The target is an L10-interacting MYB domain-containing protein from Andropogoneae.

Target sequence: MPEIDWNIENTRILCGLMAEQVEKGNRPNTFLNSVGYAEVEKEFKDRTGIVLTKNQIKNKWDKLKEDFKAWRKLTTMQTGIGWNNGTINMDDEWWKKARADFPECGKFRKQPLQNEDELAICFQGIVTMDTFRDSLATSIALAWN

Starting binder: MSKEFKKMAKKIHKLHVKYFESTKGQLSDKDRKEIERLLKALEDDSLTPQQIIDKRMAIVDIFEKYNQ

Predicted structure:
Amino acid sequence: MPEIDWNIENTRILCGLMAEQVEKGNRPNTFLNSVGYAEVEKEFKDRTGIVLTKNQIKNKWDKLKEDFKAWRKLTTMQTGIGWNNGTINMDDEWWKKARADFPECGKFRKQPLQNEDELAICFQGIVTMDTFRDSLATSIALAWN
Amino acid sequence: MSKEFKKMAKKIHKLHVKYFESTKGQLSDKDRKEIERLLKALEDDSLTPQQIIDKRMAIVDIFEKYNQ
Repeated sequence: MPEIDWNIENTRILCGLMAEQVEKGNRPNTFLNSVGYAEVEKEFKDRTGIVLTKNQIKNKWDKLKEDFKAWRKLTTMQTGIGWNNGTINMDDEWWKKARADFPECGKFRKQPLQNEDELAICFQGIVTMDTFRDSLATSIALAWN
Repeated sequence: MSKEFKKMAKKIHKLHVKYFESTKGQLSDKDRKEIERLLKALEDDSLTPQQIIDKRMAIVDIFEKYNQ
């Protein structure tokens, strides 16, 4: 079974299509509805020649959501971040602490989150609520330990 | 109240205020006024940790109503 080549261009196209469907109101909860998936499938095929199944779209959606969540945690929970040519320019000790706090953020040392505007359209509200719940759980643990 | 708890509570407060300011136009009048009340009450330095947690949880519960 051929795997999808999620190269830079195909990922950019998918992110744009997903964001467009969210803006149209086709994400009622945490996933695109059936109209949204069908339109993404059709437009992705039209632009790339690749036919995605619903499961392939959902799997990529979930991976992109986790990348956005990790990026937001890294960039909103930290202070004093240095930047160089769009990448985070911090020393090894900073990255060691960041990975201890946010294990999935290590990938951002070499390259920042791609397609951030489109991913924010798709996930900002969802990821913000996850962050609020996680922060409250930590606060509860600190109050009782 | 531990030093670590106070640091986390301050961080959470900043995040909740920022999110509220960006979304308050989408809230009902009732819900907007309730969050305003809760955020103001959280400025009281005499709150216990449990009182802080309860008020923060109430705020997040309201935000979740509008996040789908």

Nothing here is measured: the structures are computed, and every effect on binding is a judgement drawn from how a structure prediction model scores the interface.

The first mutant, K14R+Y19F, is more likely to bind than the starting design, by the model. In the binder's first helix, Y19 lies against target T128, M129 and F132. With F19 the pose shifts: the ring packs against target R72, K73, T76, V127, T128 and T131, and the residue makes a backbone hydrogen bond to T128. Losing the hydroxyl plausibly lets the ring settle among methyl groups and the aliphatic stems of long side chains. Binder H16 gains a hydrogen bond to target S135, while R14 only grazes target M77. The two substitutions are not tested separately, and both pass into the incumbent, the best design so far.

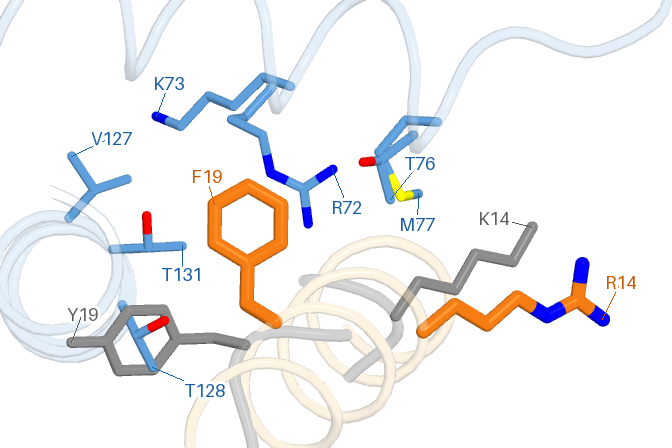
Y19F and K14R near target R72, K73, T76, M77, V127, T128 and T131, with the old binder laid onto the new pose, old side chains gray, new ones orange and target residues blue. The close-ups each come from a single predicted structure, whose polar contacts are dashed; the text goes by what most predictions agree on, which may be fewer bonds.

H13Y+H16W+F63M is inferior to the incumbent by the score. Binder position 13 has no steady contact before or after. W16 keeps the histidine's contact with target F132 and its hydrogen bond to S135, but loses packing on T131 and S135. In the binder's third helix, M63 holds target M129 and F132 but gives up T128. The thinner packing may explain the decline.

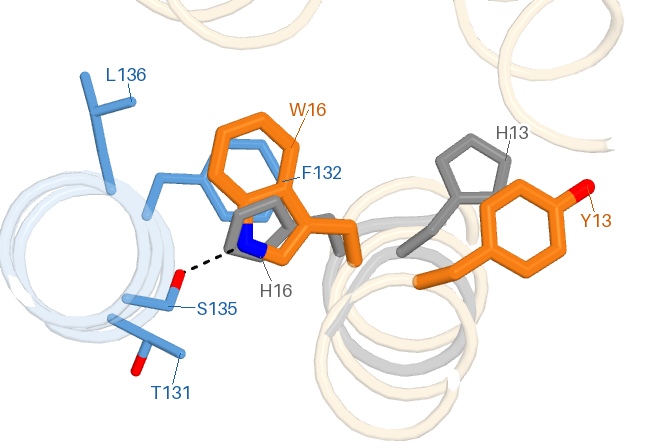
H16W and H13Y, with target T131, F132, S135 and L136.

The model also rates F5H+R56K less likely to bind. Binder F5 rests on target L142, a contact the more polar histidine does not keep, and binder M8 leaves L142 too. In the third helix, R56 hydrogen-bonds to target S139, whereas K56 bonds to both S135 and S139 and packs against L136. Since the lysine gains contacts, the lost hydrophobic packing is the likelier cost.

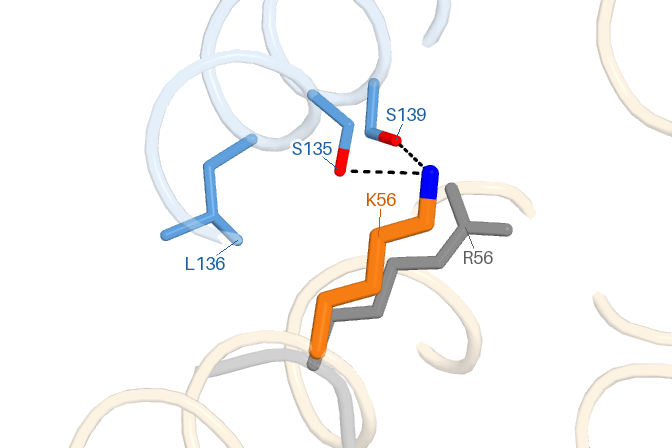
R56K beside target S135, L136 and S139.

I53A+R56K scores as far inferior. K56 again reaches both target serines, and A53, in the same helix, still touches target S139 and I140 as the isoleucine did. However, the pose shifts, parting binder M8 from target L142 and breaking the backbone hydrogen bond between binder Q68 and target N29. The smaller side chain may let the helix reseat, but the local contacts do not explain so large a drop.

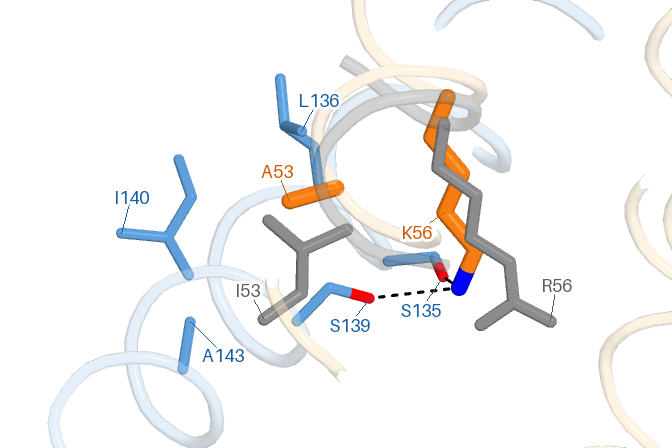
R56K and I53A, with target S135, L136, S139, I140 and A143.

With F19M+F63S+Q68E, the predicted chance of binding is about unchanged, and the incumbent stays. M19 retains target R72, V127 and T128, including the backbone hydrogen bond, but lets go of K73, T76 and T131. S63 touches only target M129, and E68, at the binder's tail, scarcely meets target N29. A new hydrogen bond from binder T23 to target T128 may offset some of the lost packing.

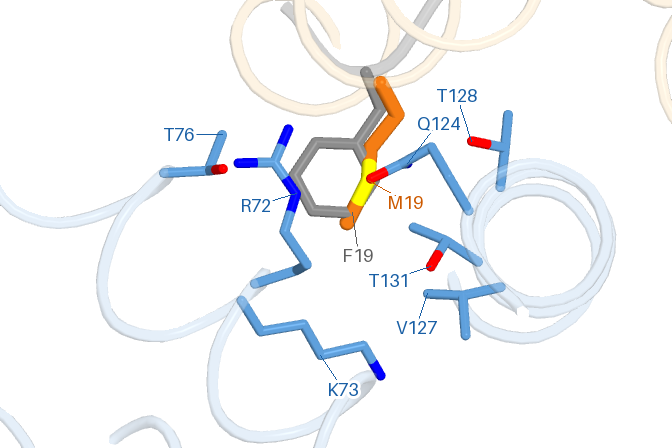
F19M among target R72, K73, T76, Q124, V127, T128 and T131.

F19Y+S22Y+T23L+Q68R is less likely to bind, by the model. The pose shifts, and Y19 returns to target T128, M129 and F132, where it began. Binder positions 22 and 23 both lose target Q124, and R68 trades the bond to target N29 for a glancing contact with R27. Despite the accompanying substitutions, the return of the original contacts suggests that the hydroxyl keeps the ring away from the site around target R72 and V127.

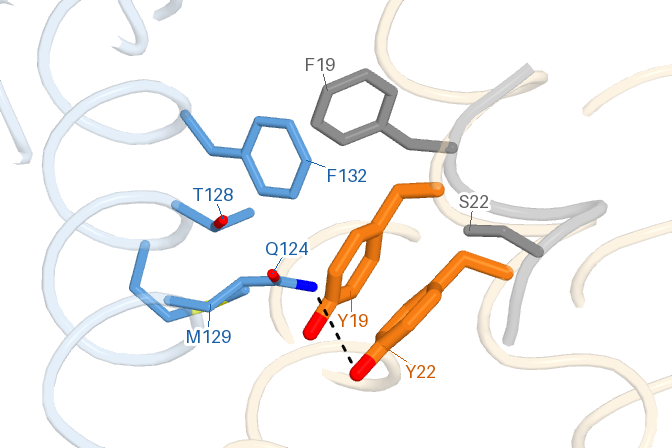
F19Y and S22Y, with the old binder laid onto the new pose, near target Q124, T128, M129 and F132.

Next, F20Y+S22Y+R56K+F63M is superior by the score. Y20 packs against target F132, which the phenylalanine only brushed. Y22, now alongside F19, keeps the serine's contact with target Q124 and extends to R72, whose long side chain suits an aromatic neighbour. K56 bridges target S135 and S139 and lies on L136, while M63 keeps M129 and F132 but loses T128. S22Y, R56K and F63M have each appeared in inferior mutants, so either F20Y or the combination may matter. All four enter the incumbent.

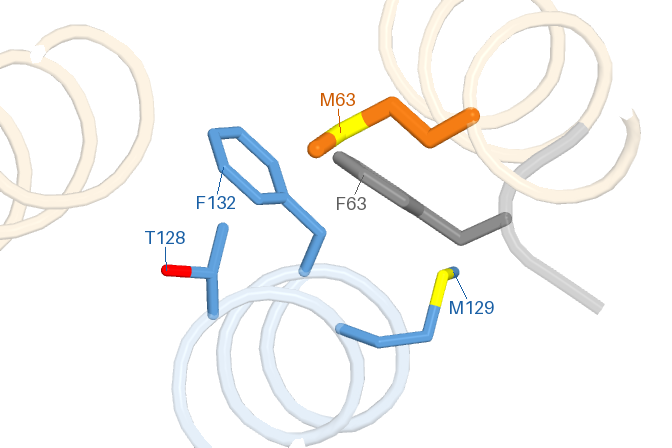
F63M against target T128, M129 and F132.

K56I+Q68I makes binding far less likely, and the model cannot place the binder with confidence. Isoleucine has no amine to replace the hydrogen bonds from K56 to target S135 and S139. Binder Q68 was only skimming target R27 and P28, so position 56 is the stronger suspect.

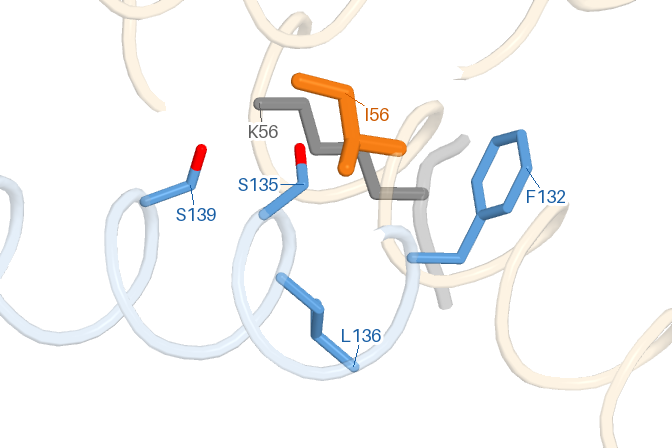
K56I laid onto the earlier design's pose, near target F132, S135, L136 and S139.

By the score, H13Y+P49A+I53A is far inferior, with no reliable docking to inspect. In the incumbent, H13 has no steady partner, P49 lightly meets target A143, and I53 packs against target S139 and I140. Two alanines might weaken the start of the binder's third helix as a contact surface, though the cause is unresolved.

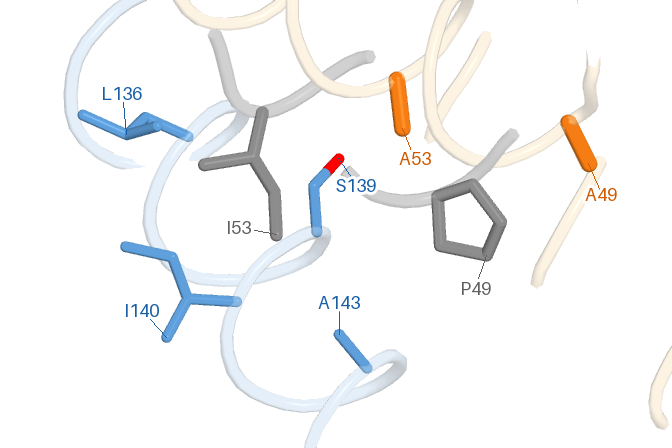
I53A and P49A laid onto the earlier design's pose, with target L136, S139, I140 and A143.

K11E+K56Q+E64Q+Q68K is also far less likely to bind, and its predicted placement is uncertain. Binder K11 packs on target M77 and forms a salt bridge with D101, so glutamate would put like charges together. Q64 cannot keep the salt bridge from binder E64 to target R133, and Q56 offers the target serines a shorter, neutral partner. Position 68 had little contact to lose. Disrupted charge pairing is a reasonable inference, with no single substitution isolated.

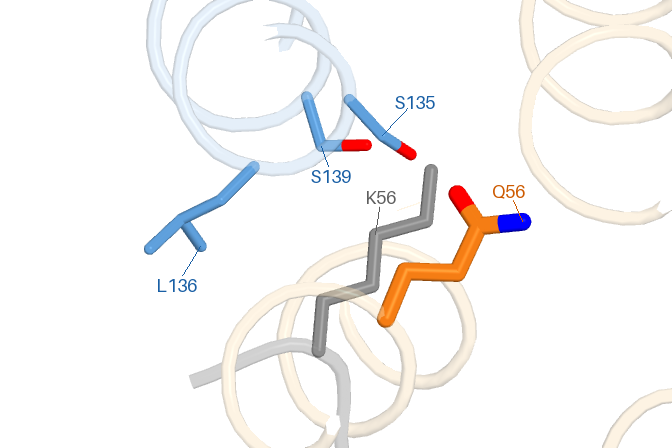
K56Q laid onto the earlier design's pose, beside target S135, L136 and S139.

For F5H+H16W+I53A the score is far inferior, and no dependable arrangement emerges. The substitutions enlarge binder position 16, which sits on target T131 and F132, and shrink position 53, over target S139 and I140. F5 has no steady target contact in this incumbent, so any cost of histidine there may be indirect, perhaps through the binder's own fold.

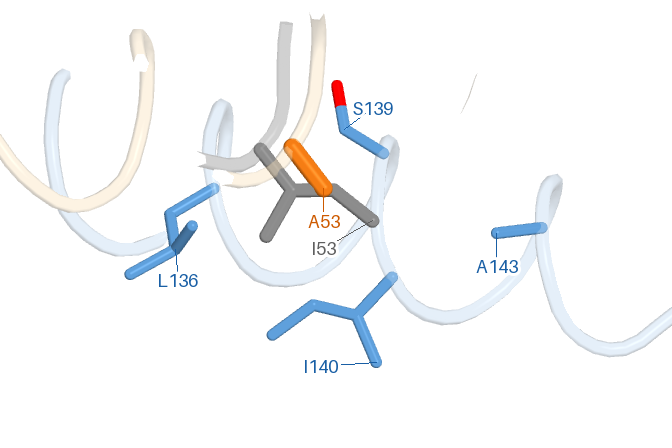
I53A laid onto the earlier design's pose, with target L136, S139, I140 and A143.

I12T+H16W+I53A is far more likely to bind, by the model. W16 packs against target F132 and S135 and donates a hydrogen bond to S135, which H16 lacks in the incumbent. An indole suits this pairing of an aromatic surface and a hydroxyl. A53 keeps target S139 and I140, and binder R14 and L15 gain target T79 and T131, respectively. T12 only grazes target M77, as I12 did, and now S135 too.

This mutant differs from the previous one only in keeping F5 and carrying T12. The value of W16 and A53 therefore seems to depend on their surroundings, in a way the slight contacts at positions 5 and 12 do not explain. All three substitutions are carried forward.

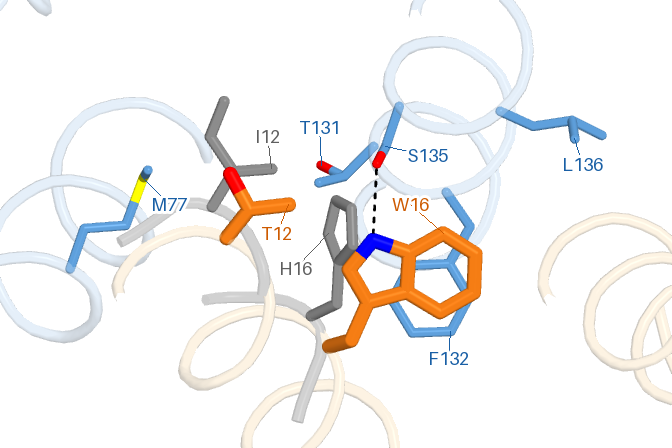
H16W and I12T near target M77, T131, F132, S135 and L136.

Against this new incumbent, F19L+Q50Y is far inferior by the score. Leucine keeps target T128, T131 and F132 but does not reach R72, K73 or V127. Y50 makes less contact with target A143 than the glutamine did, and binder T23 loses target Q124. Hydrophobicity alone may not be enough at position 19 in this background.

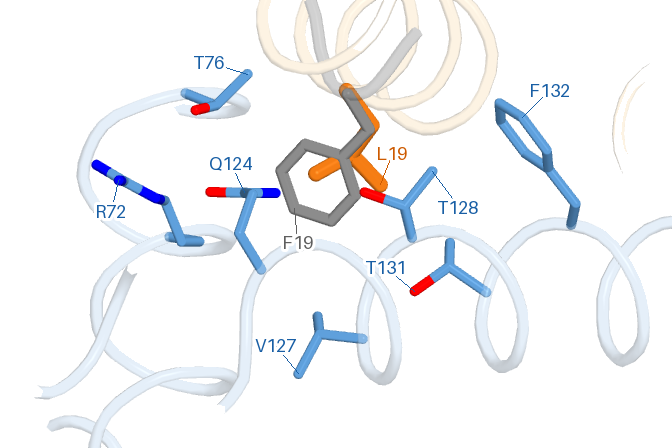
F19L among target R72, T76, Q124, V127, T128, T131 and F132.

The model finds W16F+P49E+I52K far less likely to bind and settles on no trustworthy complex. Phenylalanine lacks the ring NH that tryptophan offers target S135. The other substitutions put charges where binder P49 packs on target A143 and I52 skirts target S139. Any of these could contribute.

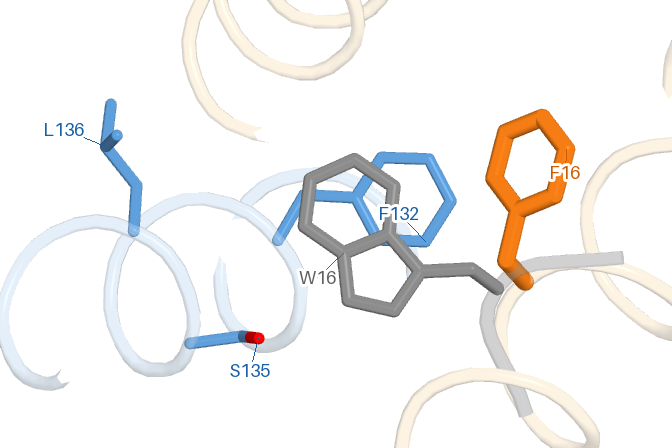
W16F laid onto the earlier design's pose, beside target F132, S135 and L136.

K18E+F19V+I59H+N67K likewise scores as far inferior, leaving the binder's position in doubt. Valine is probably too short to span the F19 site, and H59 puts a polar ring where isoleucine packed on target F132. E18 reverses the charge of a residue resting on target T76, while N67 had only faint contact with target M129 and R133. The blame cannot be apportioned.

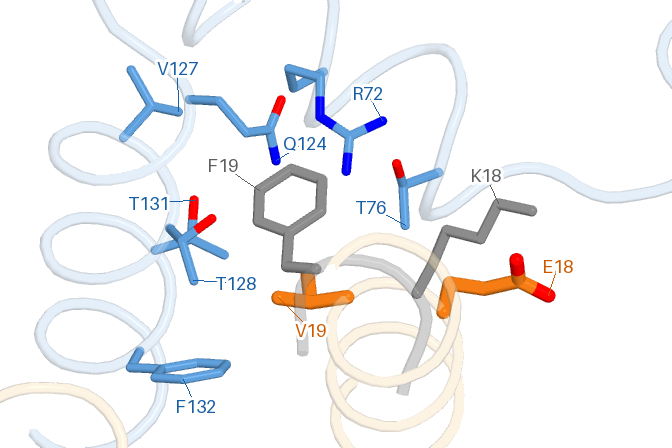
F19V and K18E, with target R72, T76, Q124, V127, T128, T131 and F132.

K18Q+F19M+M63I is far less likely to bind, by the model. Q18 still meets target T76, and I63 still meets M129 and F132. M19, however, loses target R72, K73 and V127, and binder Y22 and T23 lose their hold on R72, Q124 and T128. Methionine was tolerated in an earlier mutant, where it kept R72 and V127, so the loss of this patch may matter more than the residue's identity.

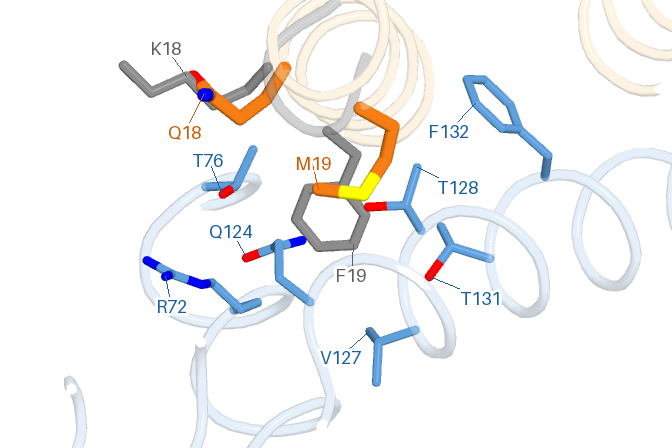
F19M and K18Q, with target R72, T76, Q124, V127, T128, T131 and F132.

The best design overall carries I12T+K14R+H16W+Y19F+F20Y+S22Y+I53A+R56K+F63M. It is far superior to the start by the score, and its interface is predicted with confidence.

Final binder: MSKEFKKMAKKTHRLWVKFYEYTKGQLSDKDRKEIERLLKALEDDSLTPQQIADKKMAIVDIMEKYNQ

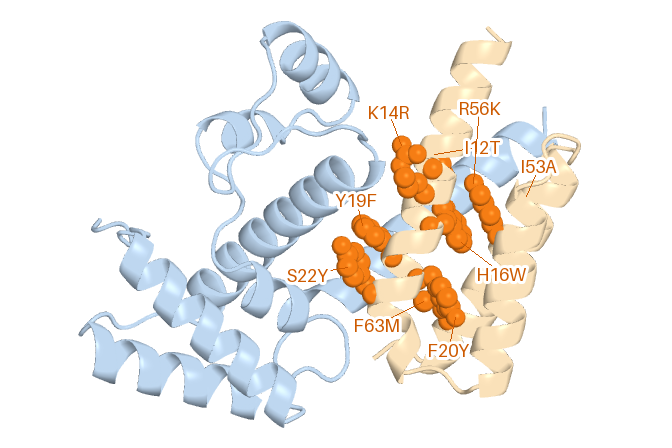
The whole final complex, with the target pale blue, the binder pale orange and the side chains that differ from the start as orange spheres.

The predictions favor a binder whose first helix covers the patch around target R72, V127 and T128. Phenylalanine at position 19 does this best, flanked by L15, Y22 and T23, while R14 hydrogen-bonds to the backbone of target T76 and M77. They also favor nonpolar side chains at binder positions 59, 60 and 63 around target F132, with W16 adding both an aromatic face and a hydrogen bond to target S135. The preferred polar partners are lysine at 56 for target S135 and S139, and glutamate at 64 for target R133. Alanine at 53 is favored only in the final combination.

The modelled results argue against tyrosine or smaller aliphatic residues at 19, removing the hydrogen bond donor at 16 or 56, reversing the charge at 11, and placing charged or polar groups at 49, 52 or 59. Each warning comes from mutants with several substitutions, so it is best rechecked in any new background.